Q: Which residue stands out at this site on the target, a rhodanese from Alphaproteobacteria?

A: A glutamine at the end of a target helix, surrounded by side chains from the first two helices of a 72-residue minibinder. The structures, and every effect on binding, come from computer prediction and not from measurement.

Q: Here is the target sequence: MTKTIKEMLEEANTVVPVISPQDAFDLQKQGALIIDTREIEEVKKSGKVKGAYHIPRGLIEFQNKITNPNGIEDFSPENTIILYCAAGGRAALAGKALNDLGFNSVFNLGGFNDWTSANLPIEKED

And here is the starting binder: SRARERELERVRERARKYLGKVPMPLFLQLVRPLREAENNINNAEEFRKYMSKAKEMLEEVRRVAEEIRRAQ

Computed backbone of the complex, before any changes:
């Protein structure tokens, strides 16, 4: 039998815990890497979490240091990785993929609007 | 003050080595008082209260990290 999207998200959330935007911000100060998994046009429209890397959901498996020796330096299994998207679903699935690759400290902060509703800092491209 | 800002940064730096080395709920018991100390940087009594809690939790985080390391 096939899985529904609801079942896939539930499975992902068992290994990619949800954390609050405020905790994510505090963890970023401690060295955690925040990744925006939205598409580029979403980021251009709204901006992104200040200091976050932008890696679309479809590239998450390919830009990290396990898969790619030339990948993003801080995107490695020794680091804590915190993911978000528009509503949290893409972040959950991306985090599950990272867990399967050997990342053991991966968290879901939910959606971009959760961050802005907490009045936390963003940055926007010119 | 500048002295309190330096103390805060020193404790943050020491804490960074334990990110991902202990259960996240325990680590958050360290970083949340650090946030409160920062929010009270200009209130010496409140800063000292939260900084004391953060230092207590840093020692607990260090102890638990060592227990986990030895079990491996």
């Amino acid at each position: 039998m096939t899985k529904t999207i609801k079942e896939m998200l539930e499975e992902a959330n068992t290994v990619v815990p949800v954390i609050s935007p405020q905790d994510a911000f505090d963890l970023q100060k401690q060295g955690a890497l925040i990744i925006d998994t939205r598409e580029i046009e979403e980021v251009k429209k709204s901006g992104k979490v200040k200091g976050a890397y932008h890696i679309p959901r479809g590239l998450i498996e390919f830009q990290n240091k396990i898969t790619n020796p030339n990948g993003i330096e801080d995107f490695s299994p020794e680091n804590t990785i915190i993911l978000y998207c528009a509503a949290g679903g893409r972040a959950a699935l991306a985090g599950k993929a990272l867990n399967d690759l050997g990342f053991n400290s991966v968290f879901n902060l939910g959606g971009f609007n959760d961050w802005t509703s907490a009045n936390l800092p963003i940055e926007k491209e010119d | 003050s500048r002295a309190r800002e330096r103390e805060l940064e020193r404790v943050r730096e020491r804490a960074r080595k334990y990110l991902g080395k202990v259960p996240m709920p325990l680590f958050l018991q360290l970083v949340r008082p650090l946030r409160e100390a920062e929010n009270n940087i200009n209130n010496a009594e409140e800063f000292r209260k939260y900084m004391s809690k953060a230092k207590e939790m840093l020692e607990e985080v260090r102890r638990v990290a060592e227990e986990i390391r030895r079990a491996q």

How do they meet?

A: That glutamine, Gln30, touches the binder's Arg12, Arg16, Leu19, Phe27 and Val31. Nearby, the target's Leu27 offers a nonpolar surface, while its Asp23, Asp26 and Lys29 form salt bridges with the binder's Arg32, Arg35 and Glu38, respectively. Each trial alters the best binder so far, the incumbent, and is compared with it.

Q: What happens in the first trial, Arg32 to His?

A: It is predicted to be harmless, though no improvement. On helix 2, the salt bridge to the target's Asp23 becomes a hydrogen bond, and the binder's Val31 loses touch with target Gln30. A polar contact may be enough here. The starting design remains the incumbent.

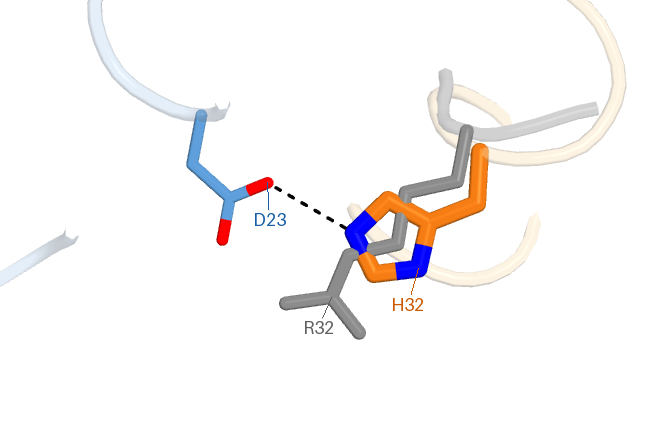
Arg32 to His, with the old side chain in gray, the new one in orange and the target's Asp23 in blue. The close-ups each come from a single predicted structure, whose polar contacts are dashed; the text counts only contacts that most of the models share.

Q: And Arg6 to Glu, in helix 1?

A: Predicted binding is essentially unchanged, so Arg6 stays. Neither side chain keeps contact with the target, which probably explains why reversing the charge matters so little.

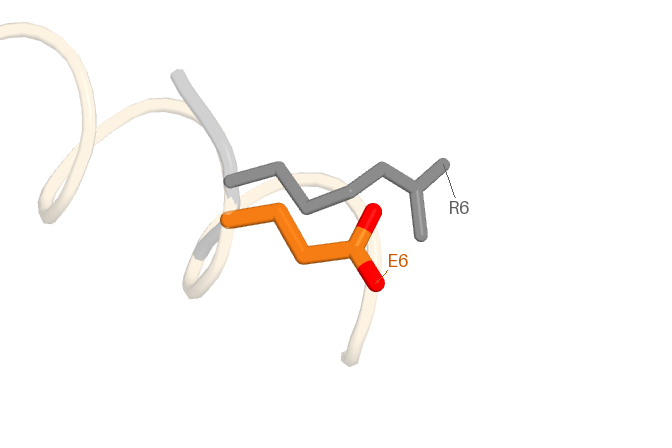
Arg6 to Glu, with no target residue near enough to draw.

Q: What about Phe27 to Gln together with Asn39 to Asp?

A: The pair brings a predicted gain and becomes the incumbent. Both sit in helix 2. Phe27 rests against the target's Leu27 and Gln30, whereas Gln27 lies against target Thr80 and hydrogen-bonds to it and to Ser105. An amide suits those hydroxyl-bearing loop residues.

The binder's Leu19 also trades target Gly31, Ala32 and Thr80 for Leu27, its Met24 reaches target Pro17, and its Arg12 gains a hydrogen bond to target Gln30. Position 39 has no lasting contact either way, so Gln27 is the likelier cause, but neither substitution is tested alone.

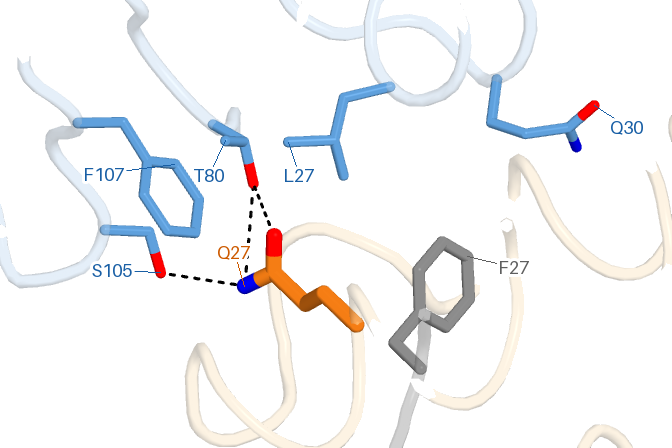
Phe27 to Gln among the target's Leu27, Gln30, Thr80, Ser105 and Phe107.

Q: How does Arg35 to Ala fare?

A: It is predicted to be very harmful and is dropped. In the incumbent, this helix 2 arginine lies against the target's Gln22 and Asp26 and forms salt bridges with Asp23 and Asp26. Alanine has neither the reach nor the charge for that acidic patch, and the binder can no longer be placed reliably.

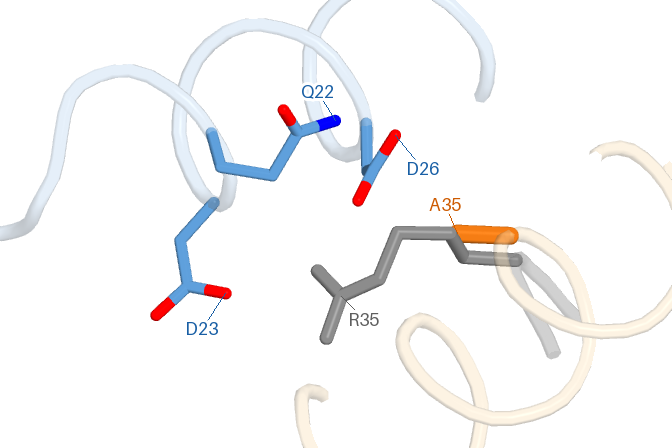
Arg35 to Ala beside the target's Gln22, Asp23 and Asp26.

Q: What does Tyr18 to Leu do?

A: It is predicted to be neutral, and the incumbent stands. This helix 1 position does not steadily engage the target with either the ring or the branched side chain.

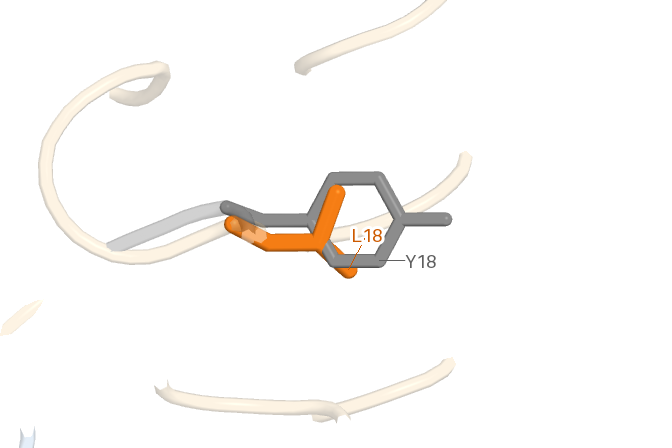
Tyr18 to Leu, with no target residue within drawing range.

Q: And Ala15 to Gly, on the same helix?

A: This variant is predicted to bind more tightly, so Gly15 is carried forward. Both residues only graze the target's Gln30. The binder's Arg12 now leans on target Lys29 and gives up a hydrogen bond to Gln30. Glycine usually costs helix stability, but removing the methyl group might let this helix settle against the target. The contacts alone do not establish that.

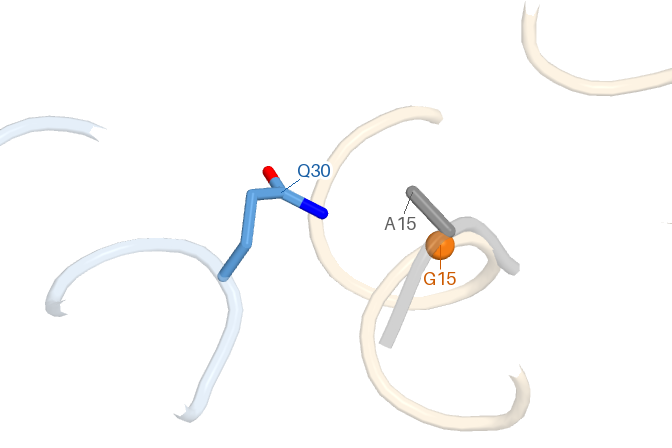
Ala15 to Gly next to the target's Gln30.

Q: What comes of Leu30 to Lys with Arg32 to Lys?

A: A large predicted loss, and neither is kept. In the incumbent's helix 2, Leu30 brushes target Gln30 and Arg32 pairs with target Asp23; the variant has no dependable bound arrangement. Since position 32 tolerates histidine, replacing the nonpolar leucine with a charge may be the problem, though this trial cannot separate the two.

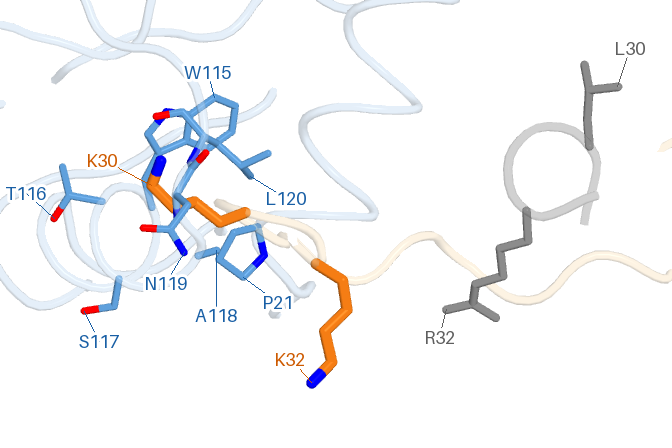
Arg32 to Lys and Leu30 to Lys, with the variant overlaid on the earlier design's pose and target residues including Pro21, Trp115 and Leu120.

Q: How about Arg12 to Lys with Gly20 to Lys?

A: The binder is predicted to bind much more weakly, so both helix 1 substitutions are discarded. Lys12 keeps the backbone hydrogen bond to target Gln30 and still puts a positive charge near target Lys29, but loses arginine's packing against both. Gly20 only skirts the target's loops, whereas Lys20 presses on its Gly31 and Asn79. The binder's Leu19 and Val31 also lose target Leu27 and Gln30, respectively. Lost packing, added bulk or both could be responsible.

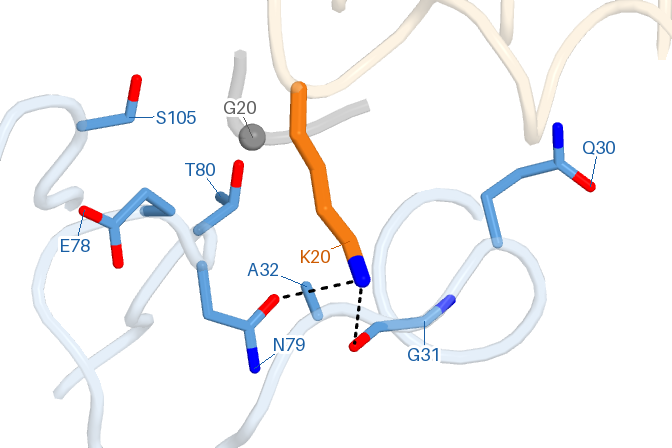
Gly20 to Lys near target residues including Gly31, Glu78, Asn79 and Thr80.

Q: And Arg12 to His with Gly15 to Asp?

A: Together they are predicted to be very harmful, and the incumbent stays. Arg12 lies along the target's Lys29 and Gln30, with Gly15 just reaching the latter, but the variant's placement is too uncertain to assign contacts. Histidine may be too short, or aspartate may crowd a close approach.

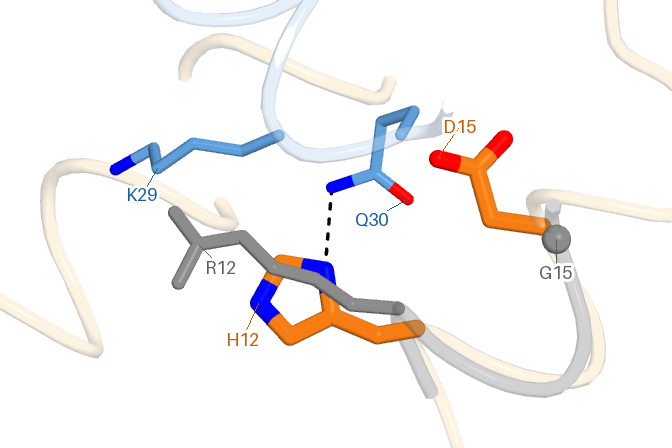
Arg12 to His and Gly15 to Asp beside the target's Lys29 and Gln30.

Q: What about Tyr50 to Trp, in helix 3?

A: Predicted binding hardly moves, and Tyr50 is retained. Neither ring has a persistent target contact, so the larger one apparently adds nothing to the interface.

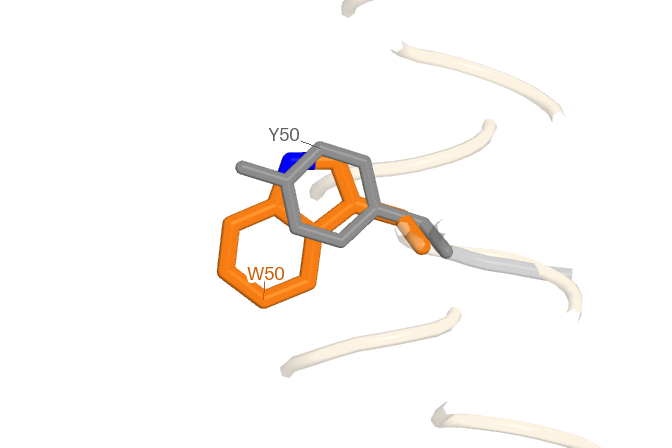
Tyr50 to Trp, with no target residue close enough to show.

Q: What follows from Arg16 to Asp?

A: The predicted loss is large, so Arg16 stays. From helix 1, arginine hydrogen-bonds to the backbone of target Lys29 and lies against Gln30. Aspartate only skims the target's Gln30 and Gly31. The end of a helix exposes backbone carbonyls, which plausibly favor a long, positive hydrogen-bond donor over a short acid.

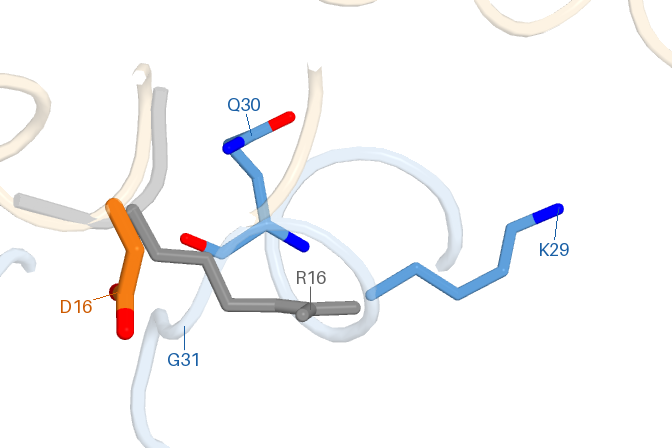
Arg16 to Asp with the target's Lys29, Gln30 and Gly31.

Q: And Ile68 to Arg, in helix 3?

A: It is predicted to be helpful and joins the incumbent. Neither residue holds a contact with the target, so the contacts leave this gain unexplained.

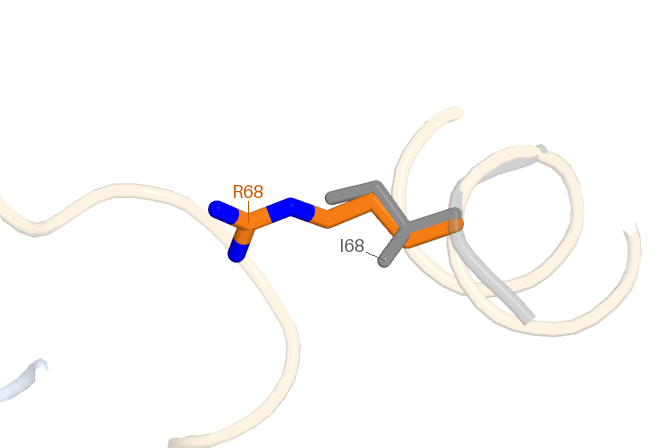
Ile68 to Arg, with no target residue near enough to appear.

Q: How do Arg16 to Lys and Val31 to Leu fare together?

A: They give a large predicted loss and are set aside. Lys16 still touches target Gln30 but lacks the hydrogen bond to the Lys29 backbone. On helix 2, Leu31 meets the same target residues as valine: Asp26, Leu27 and Gln30. Elsewhere, the binder's Leu19 slips from target Leu27 to Gly31 and Ala32, its Met24 swaps target Pro17 for Leu27, and its Arg12 stops packing against target Gln30. Either the missing bond or leucine's extra bulk could drive that shift.

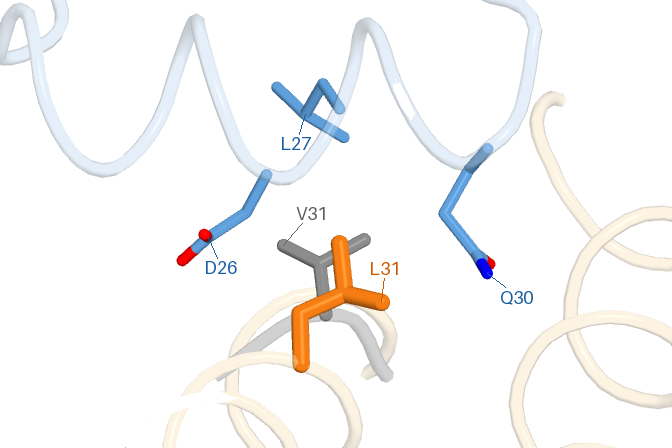
Val31 to Leu against the target's Asp26, Leu27 and Gln30.

Q: What about Arg16 to Leu with Arg35 to Asp?

A: Binding is predicted to be far weaker, and the incumbent holds. No trustworthy complex emerges. Leucine's side chain cannot donate Arg16's hydrogen bond to target Lys29, and aspartate would face target Asp26 with a like charge in place of a salt bridge. Both may contribute.

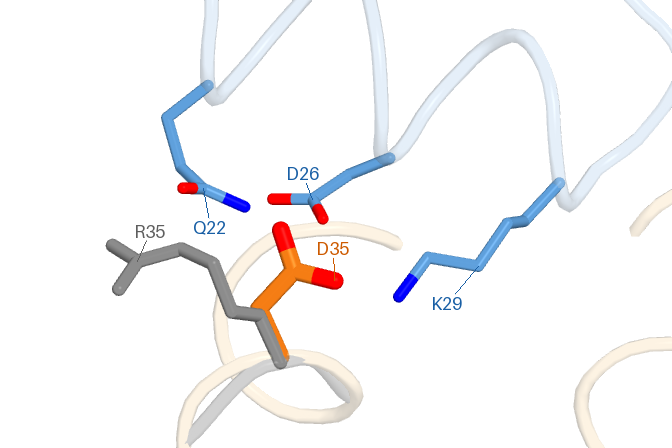
Arg35 to Asp near the target's Gln22, Asp26 and Lys29, with the variant superimposed on the earlier design's pose.

Q: And Arg35 to Asn by itself?

A: This is predicted to be very harmful and is not kept. Asn35 hydrogen-bonds to target Asp26 and touches Lys29, but the salt bridge and the packing against target Gln22 and Asp26 are gone. The binder's Arg12 and Arg16 gain hydrogen bonds to target Gln30, while its Leu19 and Met24 lose target Leu27 and Pro17. Polarity alone seems unable to replace arginine's length and charge here.

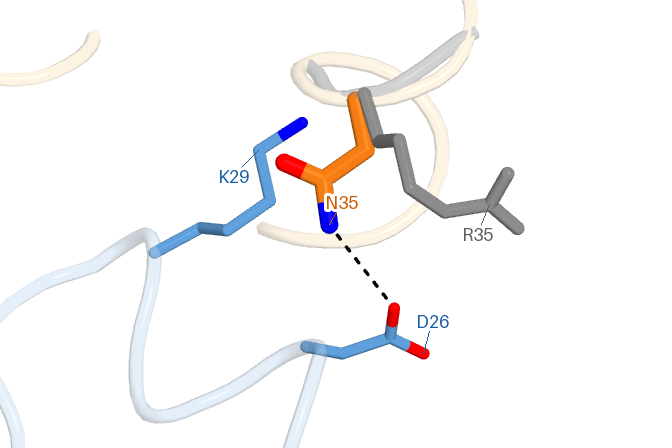
Arg35 to Asn beside the target's Asp26 and Lys29, with the old binder overlaid on the new pose.

Q: What happens with Arg16 to Leu plus Arg35 to Ala?

A: A large predicted loss leaves the incumbent in place. The side chains that bond to the target's Lys29 backbone and Asp26 are both removed, and the binder's position becomes uncertain. Alanine at 35 is already very damaging alone in an earlier incumbent, so leucine's share is unknown.

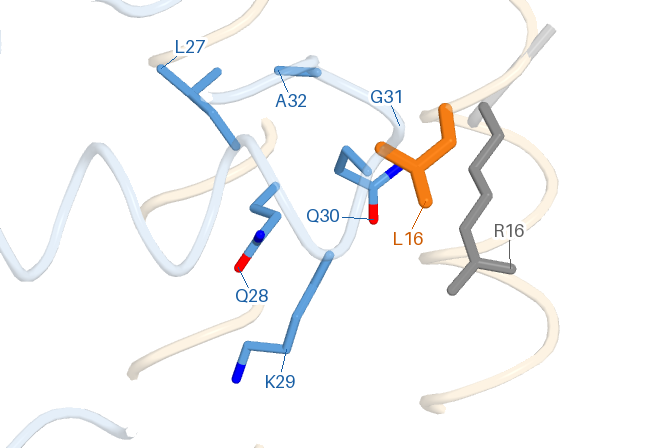
Arg16 to Leu near the target's Leu27 through Ala32, with the variant placed on the earlier design's pose.

Q: How does Leu28 to Met do?

A: It is predicted to bind more weakly, so Leu28 stays. On helix 2, leucine touches the target's Asp23, Leu27 and Phe107, while methionine keeps only Asp23 and Leu27. The branched side chain probably fills this spot better than the flexible, unbranched one.

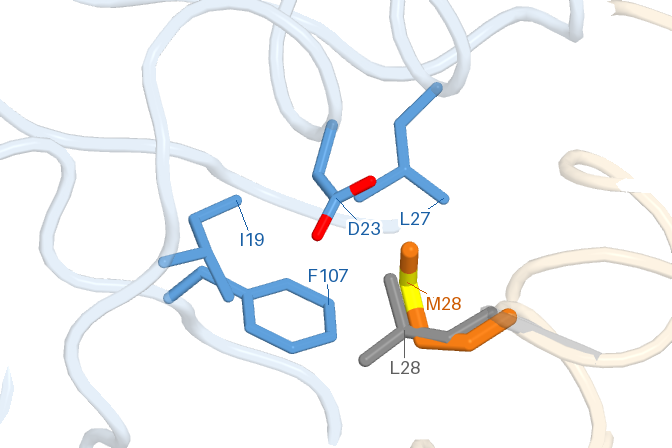
Leu28 to Met among the target's Ile19, Asp23, Leu27 and Phe107.

Q: Which design is best overall?

A: The one carrying Ala15 to Gly, Phe27 to Gln, Asn39 to Asp and Ile68 to Arg. It is predicted to bind far more tightly than the start, with a confidently modelled interface.

Its sequence is: SRARERELERVRERGRKYLGKVPMPLQLQLVRPLREAEDNINNAEEFRKYMSKAKEMLEEVRRVAEERRRAQ

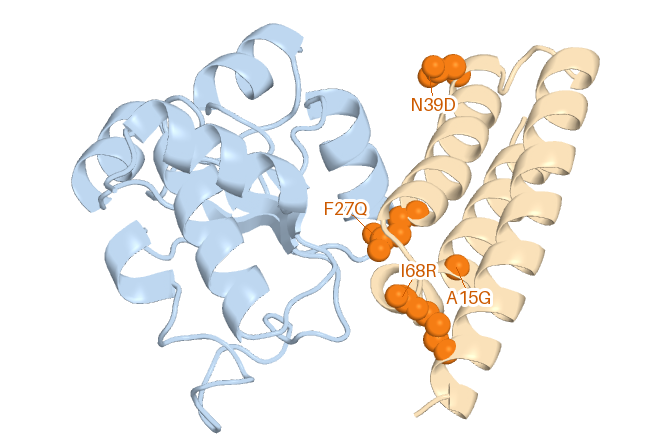
The final complex, with the target in pale blue, the binder in pale orange and side chains that differ from the start as orange spheres.

Q: So what does this target want from a binder?

A: The predictions most clearly favor arginine at binder positions 16 and 35, one reaching the target's Lys29 backbone and the other its Asp26. Between them, the binder's nonpolar Leu19, Met24, Leu28 and Val31 cover the surface around target Leu27 and Phe107, with leucine preferred over methionine at 28.

The favored design also sets Gln27 against target Thr80 and Ser105, although that substitution arrives with Asp39. At the edges, its Arg12 lies along target Lys29 and Gln30, its Glu38 pairs with Lys29, and position 32 accepts arginine or histidine opposite target Asp23. Gly15 and Arg68 are favored in the binder for less evident reasons.

The predictions argue against short or acidic replacements at 16 and 35. More tentatively, since the evidence comes from paired substitutions, they disfavor replacing Arg12, adding bulk at 15, 20 or 31, and putting a charge at binder position 30.